Editing a minibinder against an Acinetobacter porin

The target is a porin domain-containing protein from Acinetobacter.

Target sequence: MKYLGSSFILFSFMGLATQQALAADDWLSANAFTVTGNVTMATDYRFRGLSQTSNDPSVQGGLTLAHKSGFYVNLWASNVNLLPGNSIEADYYLGYQWKIDAKSTLDFQYINVNYPGVVKDYHPAFHEFGVIYSRNSTFKEGDNWTLSGYYSPEFAMKSGDEMYLNAAFSYPIYKTINLIGSVGYTKLDSVTKFQQAYGYGNTDHYMDYKVGLKTNIKGLDTELSWIDTDVKHGPKTTDGTVYFSIGKSF

Starting minibinder: MDELRRRFGGDPSEMLRAMMELLRDADDDDDPLDVLIEVAEDLAPKSPNGPTVRSMIRMLKRMAAELRA

Modelled complex:
């Protein structure tokens, strides 16, 4: 990090701040920590196929502090439009990533999802435990697939047990463009609990789907996808959409 | 009336076919980002959020121009 100052007093004080910033960076490197981040603009924030922004655009961001051991902490946030008094979702992750071999990883997560400012009558915050298996270059060099499972002992709106399963893939089809896809399955204990969590629905489960194109060029991540669910007669937030996003990692 | 058109403006298989056709027509000299932009431009008018998609396409074009400069 570099400071630009125009005063000798500021220069001397900025020198000390620069030394403290460099010492913090040196401490992180000496202890094998990595800090990464990302910012994404999207036409919609879809969580397991469901719009969290009432089909409106989203700006999302995250920061990760990772240690060489595989432990990490991640902070993530987005604008949302779900409940009165609230306009932001803010999450944190505590996780451990195990690189089983050159192509395969297993990631264990604790996820805490929060909605600051929501009116006290609502309890949308929840936490989950997740396990993600990922493998690279199975059918073609540069491909990837994942299988994941998540469990919450008390899901959003105090809706009891919730389970989520997902399978996803990424497959190189043209230069840096990958074909991507996924299918997910969400299950709660009953129709009543499902309605408690979502405010709609006549089943205790639903499927979500994605198919699309993704490319990364010089750190610019771009995605164009179709996202949909099998929720019948749900609000527009359950309807299929063209999803377009532009993100940058740093 | 066409329920599929009202819900999506088409089904996922139509979208996938359109994507694959545009990718088949891509030249070896084409920039991958321009190919993606062309696919997005073809799909935007078929979606209820088309104006938002077009706005983001314009933003991506400006960002791409800056990366190429």
């Amino acid at each position: 990090m570099k400071y630009l100052g125009s005063s000798f007093i500021l220069f001397s004080f900025m020198g000390l701040a620069t030394q403290q910033a460099l010492a913090a960076d040196d401490w992180l490197s000496a202890n094998a920590f990595t800090v990464t981040g990302n910012v994404t603009m999207a036409t919609d924030y879809r969580f397991r196929g469901l719009s969290q922004t009432s089909n409106d655009p989203s700006v999302q961001g995250g920061l990760t502090l990772a240690h060489k051991s595989g432990f990490y902490v991640n902070l993530w946030a987005s604008n949302v439009n779900l409940l009165p008094g609230n306009s932001i979702e803010a999450d944190y992750y505590l996780g451990y990533q195990w690189k089983i071999d050159a192509k395969s990883t297993l990631d264990f997560q604790y996820i805490n999802v929060n909605y600051p400012g929501v009116v006290k009558d609502y309890h949308p915050a929840f936490h989950e435990f997740g396990v993600i298996y990922s493998r690279n270059s199975t059918f073609k060099e540069g491909d990837n697939w994942t299988l994941s499972g998540y469990y919450s002992p008390e899901f959003a709106m105090k809706s009891g047990d919730e389970m989520y399963l997902n399978a996803a893939f990424s497959y190189p089809i043209y230069k840096t463009i990958n074909l991507i896809g996924s299918v997910g399955y969400t299950k709660l204990d009953s129709v009543t609990k499902f309605q408690q969590a979502y405010g709609y629905g006549n089943t205790d489960h639903y499927m979500d789907y994605k198919v699309g194109l993704k490319t990364n060029i010089k750190g610019l991540d771009t995605e164009l996808s179709w996202i949909d669910t099998d929720v019948k007669h749900g609000p527009k937030t359950t309807d299929g959409t063209v999803y377009f996003s532009i993100g940058k990692s740093f | 009336m066409d329920e599929l058109r009202r819900r999506f403006g088409g089904d996922p298989s139509e979208m996938l076919r359109a994507m694959m056709e545009l990718l088949r027509d891509a030249d070896d000299d084409d920039d991958p980002l321009d190919v993606l932009i062309e696919v997005a431009e073809d799909l935007a008018p078929k979606s209820p959020n088309g104006p938002t998609v077009r706005s983001m396409i314009r933003m991506l074009k400006r960002m791409a121009a800056e990366l190429r400069a």

All structures and binding changes here are predictions from a computational model, and none has been measured.

The first variant is S47A. The binder's Ser47 lies in a loop, against the target's Val242. Computed binding goes up, and this variant becomes the template, the best design so far and the base for further edits. Ala47 keeps the contact, while the binder's Val53 and Ala40 now reach the target's Val242 and Phe244, respectively. A small nonpolar side chain probably suits this greasy spot better than a hydroxyl does.

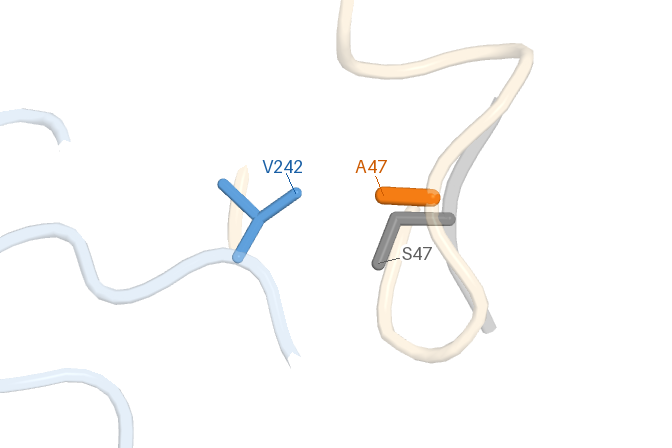
S47A beside the target's Val242, with the old side chain gray, the new one orange and target residues blue. Dashes in these pictures mark polar contacts in a single prediction; the text goes by what most predictions agree on, which may be fewer bonds.

Next comes D28P, in a binder loop where Asp28 hydrogen-bonds through its backbone to the target's Lys175. Computed binding holds about level, and the template is unchanged. Proline keeps that bond, which suggests that the side chain matters little here.

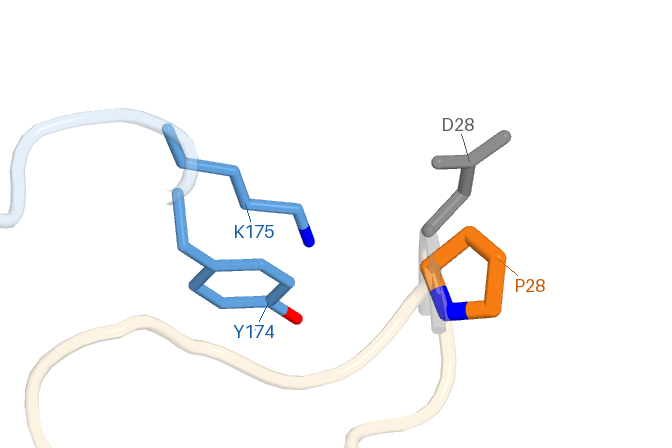
D28P with the target's Tyr174 and Lys175.

R6N/M15Q alters two binder helices. Arg6, in the first, forms a salt bridge with the target's Asp239 and a hydrogen bond to the backbone of Gly234. Met15, in the second, rests on the target's Leu224, Ser225 and Trp226. Computed binding goes down sharply, and both edits are dropped. The model cannot place this variant reliably. Losing a charge pair or making a nonpolar contact polar could each be responsible.

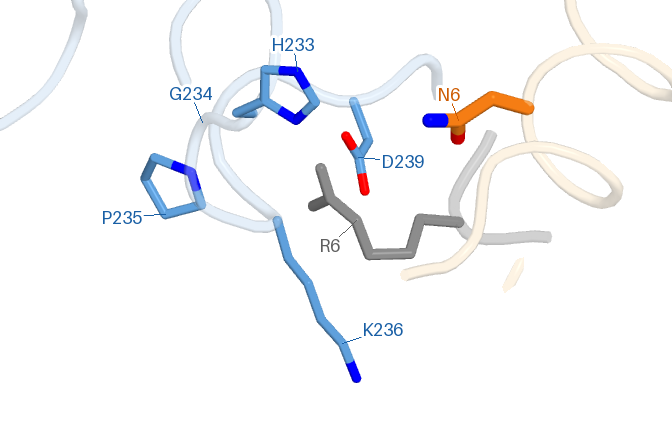
R6N, overlaid on the template's pose, with the target's His233, Gly234, Pro235, Lys236 and Asp239.

In P32V/M63Q, the binder's Pro32 in helix 3 meets the target's Lys175, Ile177 and Ile217, and its Met63 in helix 4 meets Leu220 and Ile246. The result is a large fall in computed binding, so the template stays. No dependable bound structure emerges. Proline's ring may be needed to shape the start of its helix, but the two edits cannot be judged separately.

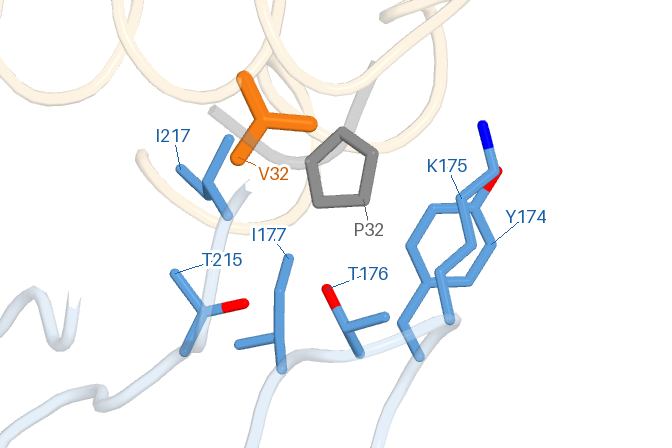
P32V with the target's Tyr174, Lys175, Thr176, Ile177, Thr215 and Ile217.

V39L adds one carbon in helix 3, where the binder's Val39 contacts the target's Leu213 and Leu224. Computed binding goes down, and valine stays. The variant's placement is uncertain, leaving no contacts to inspect. Since both residues are hydrophobic, the likely difficulty is fitting a longer side chain into this space.

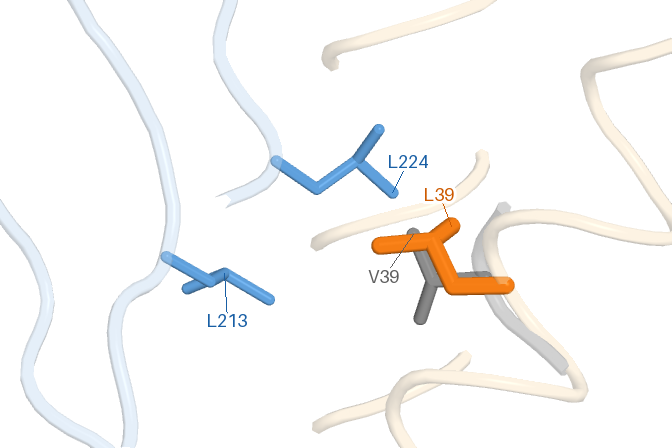
V39L with the target's Leu213 and Leu224.

L36F/V53I enlarges two nonpolar binder residues. Leu36 in helix 3 touches the target's Leu213 and Thr222, and Val53 in helix 4 touches Val242. This time computed binding goes up, and both edits enter the template. Phe36 adds contacts with the target's Thr215, Glu223, Leu224 and Phe244, and Ile53 also reaches Phe244. Fuller coverage of these strands plausibly outweighs the loss of the binder's Arg6 salt bridge, though neither edit can be credited alone.

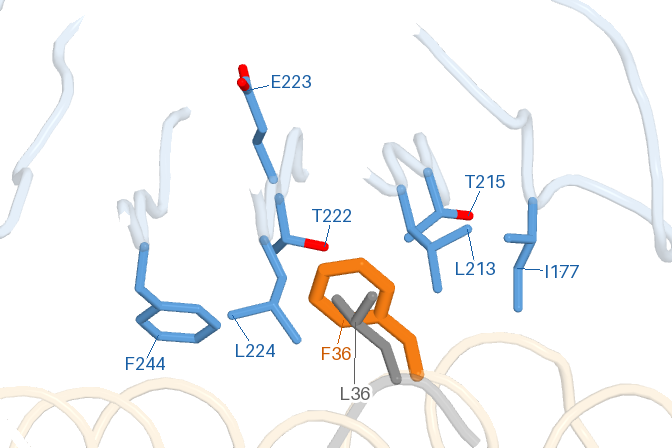
L36F with the target's Ile177, Leu213, Thr215, Thr222, Glu223, Leu224 and Phe244.

P32Q/M56I/I57V returns to the binder's Pro32, beside the target's Lys175, Ile177 and Ile217, and changes two residues in helix 4. Met56 spans the target's Met41 to Thr43 and Phe244 to Ile246, while Ile57 leans on Phe244. Computed binding goes down steeply, and none of the edits is kept. The model finds no convincing arrangement for the complex. A second loss involving Pro32 raises suspicion about replacing it, but isoleucine's branching at 56 or the shorter side chain at 57 could also be at fault.

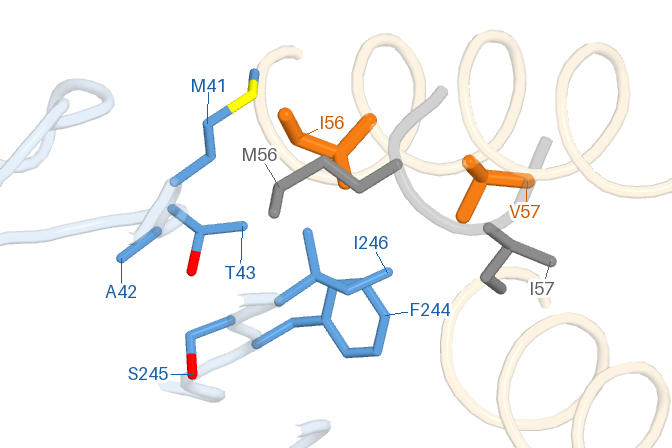
M56I and I57V with the target's Met41, Ala42, Thr43, Phe244, Ser245 and Ile246.

D29G/F36Y pairs an edit at the binder's Asp29, a loop residue grazing the target's Lys175, with one at Phe36, in its broad patch around Leu213, Thr222 and Phe244. Computed binding goes down, leaving the template as it is. Gly29 still grazes the lysine. Tyr36 retains the ring's contacts and adds hydrogen bonds to the target's Thr222 and the backbone from Thr222 to Leu224. These may not repay the cost of burying a hydroxyl, or glycine may loosen the loop.

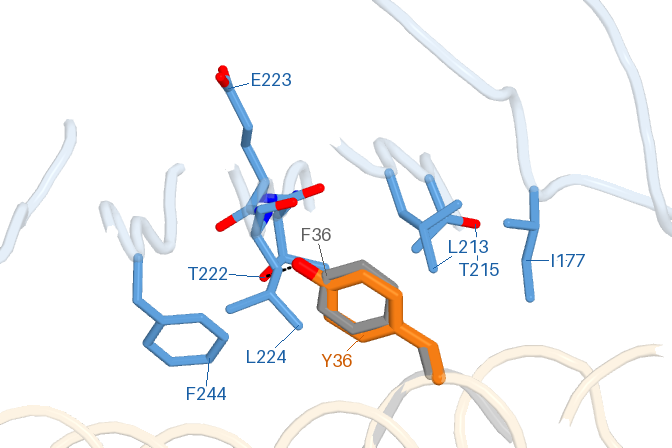
F36Y with the target's Ile177, Leu213, Thr215, Thr222, Glu223, Leu224 and Phe244.

T52K changes a helix 4 residue of the binder that only brushes the target's Thr43 and Pro57. With lysine there, computed binding goes down, and threonine is retained. Yet Lys52 forms a salt bridge with the target's Asp56, hydrogen-bonds to the backbone of Asn55 and lies against Pro57. The contacts do not explain the loss, though exposed charge pairs often gain little because they compete with water.

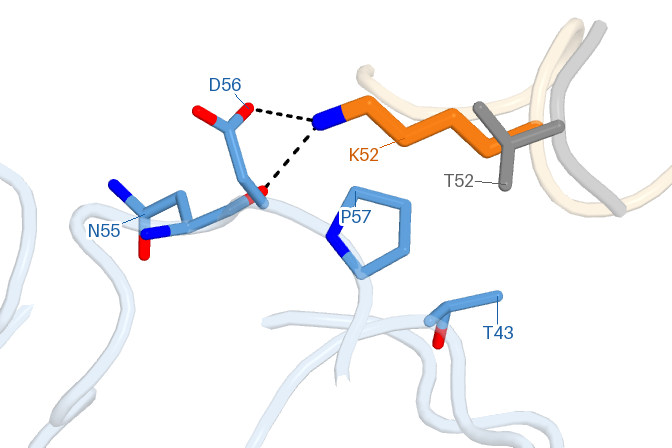
T52K with the target's Thr43, Asn55, Asp56 and Pro57.

Near the binder's C-terminus, L67W replaces a leucine touching the target's Lys218 and Leu220. Computed binding goes down, so Leu67 remains. Tryptophan keeps both partners and adds the target's Ile217. The ring may fit this edge awkwardly, but the contacts themselves show no cause.

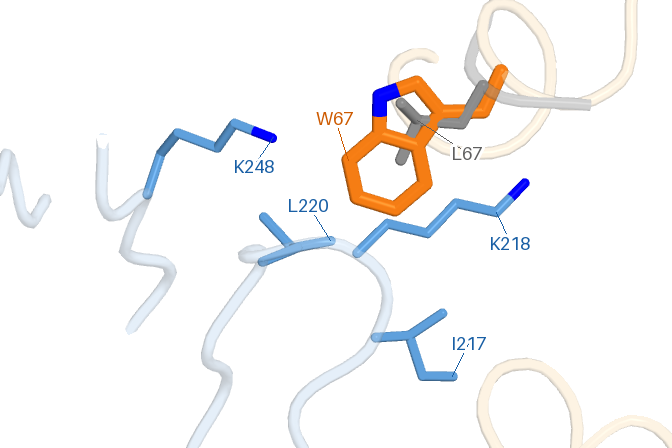
L67W with the target's Ile217, Lys218, Leu220 and Lys248.

D29E lengthens the acidic binder residue that skims the target's Lys175. Computed binding is essentially unchanged, and the edit is not adopted. Glu29 makes the same marginal contact, so the extra reach apparently offers nothing.

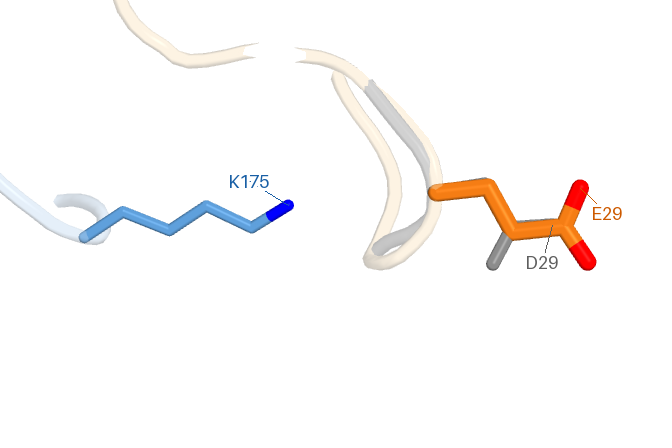
D29E with the target's Lys175.

A40E concerns helix 3, where the binder's Ala40 lightly touches the target's Leu224 and Phe244. Computed binding goes down by a wide margin, and alanine stays. The model no longer settles on a bound position. Glutamate would probably force both bulk and charge into a tight hydrophobic space, so a light contact need not mean spare room.

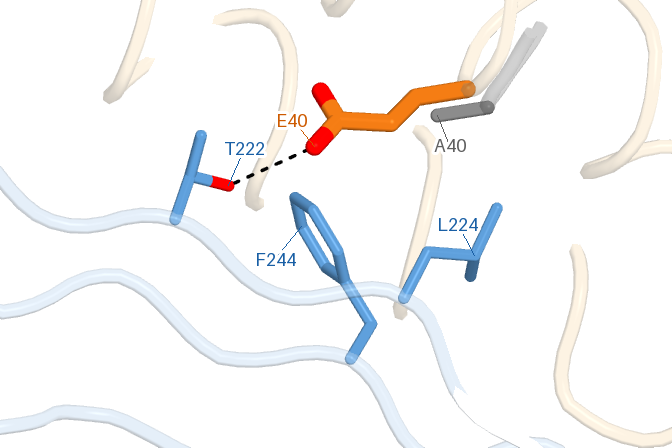
A40E with the target's Thr222, Leu224 and Phe244.

M1F/A47L edits the binder's first residue, which just reaches the target's Asp239, and Ala47, which sits on Val242. A large drop in computed binding follows, and the pair is discarded. Phe1 finds no stable partner. Leu47 still touches the valine, but the binder's Ile53 loses it, and its Leu43 loses the target's Leu224. Leucine may wedge the surfaces apart where alanine fits, although a contribution from M1F cannot be excluded.

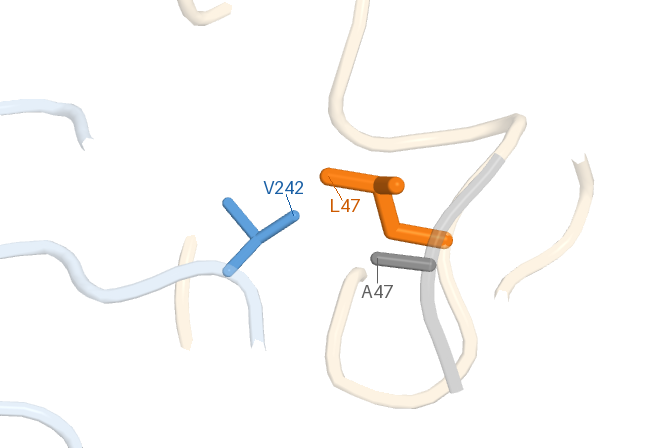
A47L with the target's Val242.

D11G/F36M/M63E involves three binder sites. Asp11, in a loop, has no lasting target contact, Phe36 covers the patch around the target's Leu213, Thr222 and Phe244, and Met63 touches Leu220 and Ile246. Computed binding goes up, and all three edits join the template. Gly11 comes just within reach of the target's Trp226. Met36 contacts Ile177, Leu213, Thr222 and Glu223, while Glu63 stays against Leu220 and forms a salt bridge with Lys248. The new charge pair, methionine's adaptable shape or a more relaxed loop might each help. The tolerance for glutamate also suggests that polarity at 63 was not by itself the trouble in P32V/M63Q.

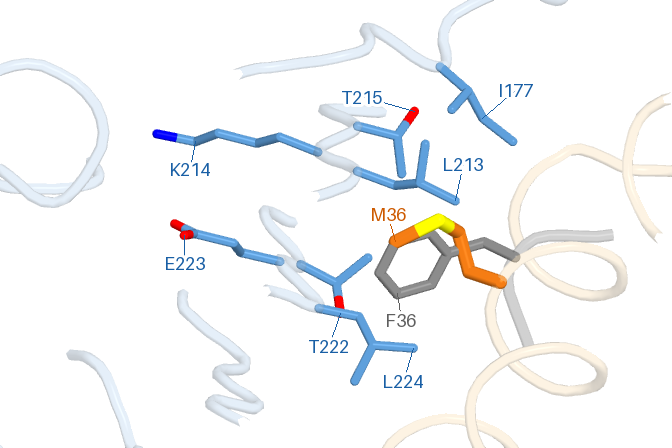
F36M with the target's Ile177, Leu213, Lys214, Thr215, Thr222, Glu223 and Leu224.

M56L revisits the binder's Met56, which stretches across the target's Met41 to Thr43 and Phe244 to Ile246. Computed binding goes up substantially, and the variant becomes the template. Leu56 keeps all those partners except Ser245, so the gain does not come from touching more residues at this site. Leucine is less flexible than methionine and favors helices more than isoleucine does, which may let it fill the site at lower cost.

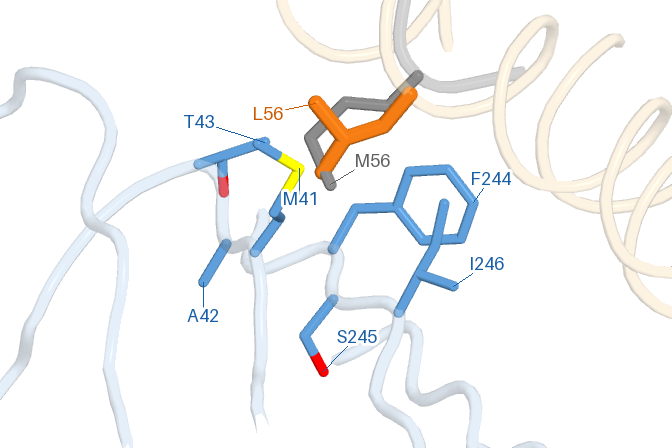
M56L with the target's Met41, Ala42, Thr43, Phe244, Ser245 and Ile246.

This variant is the best overall, with a confidently modelled interface and computed binding far above that of the start. It carries D11G/L36M/S47A/V53I/M56L/M63E.

Final sequence: MDELRRRFGGGPSEMLRAMMELLRDADDDDDPLDVMIEVAEDLAPKAPNGPTIRSLIRMLKREAAELRA

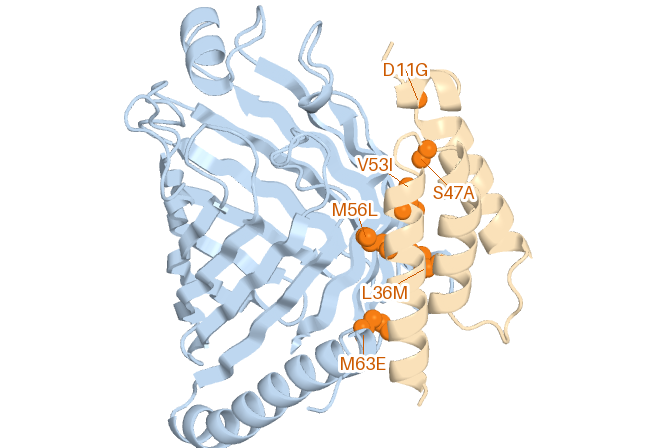
The final complex, with the target pale blue, the binder pale orange and side chains that differ from the start as orange spheres.

The predictions favor a binder that covers the target's hydrophobic strands with well-fitted nonpolar side chains. The binder's Leu56, the clearest single gain, lies across the target's Met41, Phe244 and Ile246, with Ile53 and Ile57 also on Phe244. Around the target's Leu213, Thr222 and Leu224, the preference is for methionine or phenylalanine at binder position 36, valine at 39 and alanine at 40. Alanine also suits position 47, against the target's Val242. The binder's Met15 on Trp226, Leu23 on Tyr174 and Pro32 on Ile177 extend the interface, though none was tested alone.

Polar contacts belong mainly at the margins, where the binder's Arg5 pairs with the target's Asp228, its Glu63 pairs with Lys248, and its loop backbone bonds to Tyr174 and Lys175. The predictions argue against a charge at binder position 40, lysine at 52 and extra bulk at 39 or 67. More tentatively, they discourage replacing Pro32, enlarging Ala47 or putting tyrosine at 36. Added contacts alone do not ensure better computed binding, and fit appears to matter more.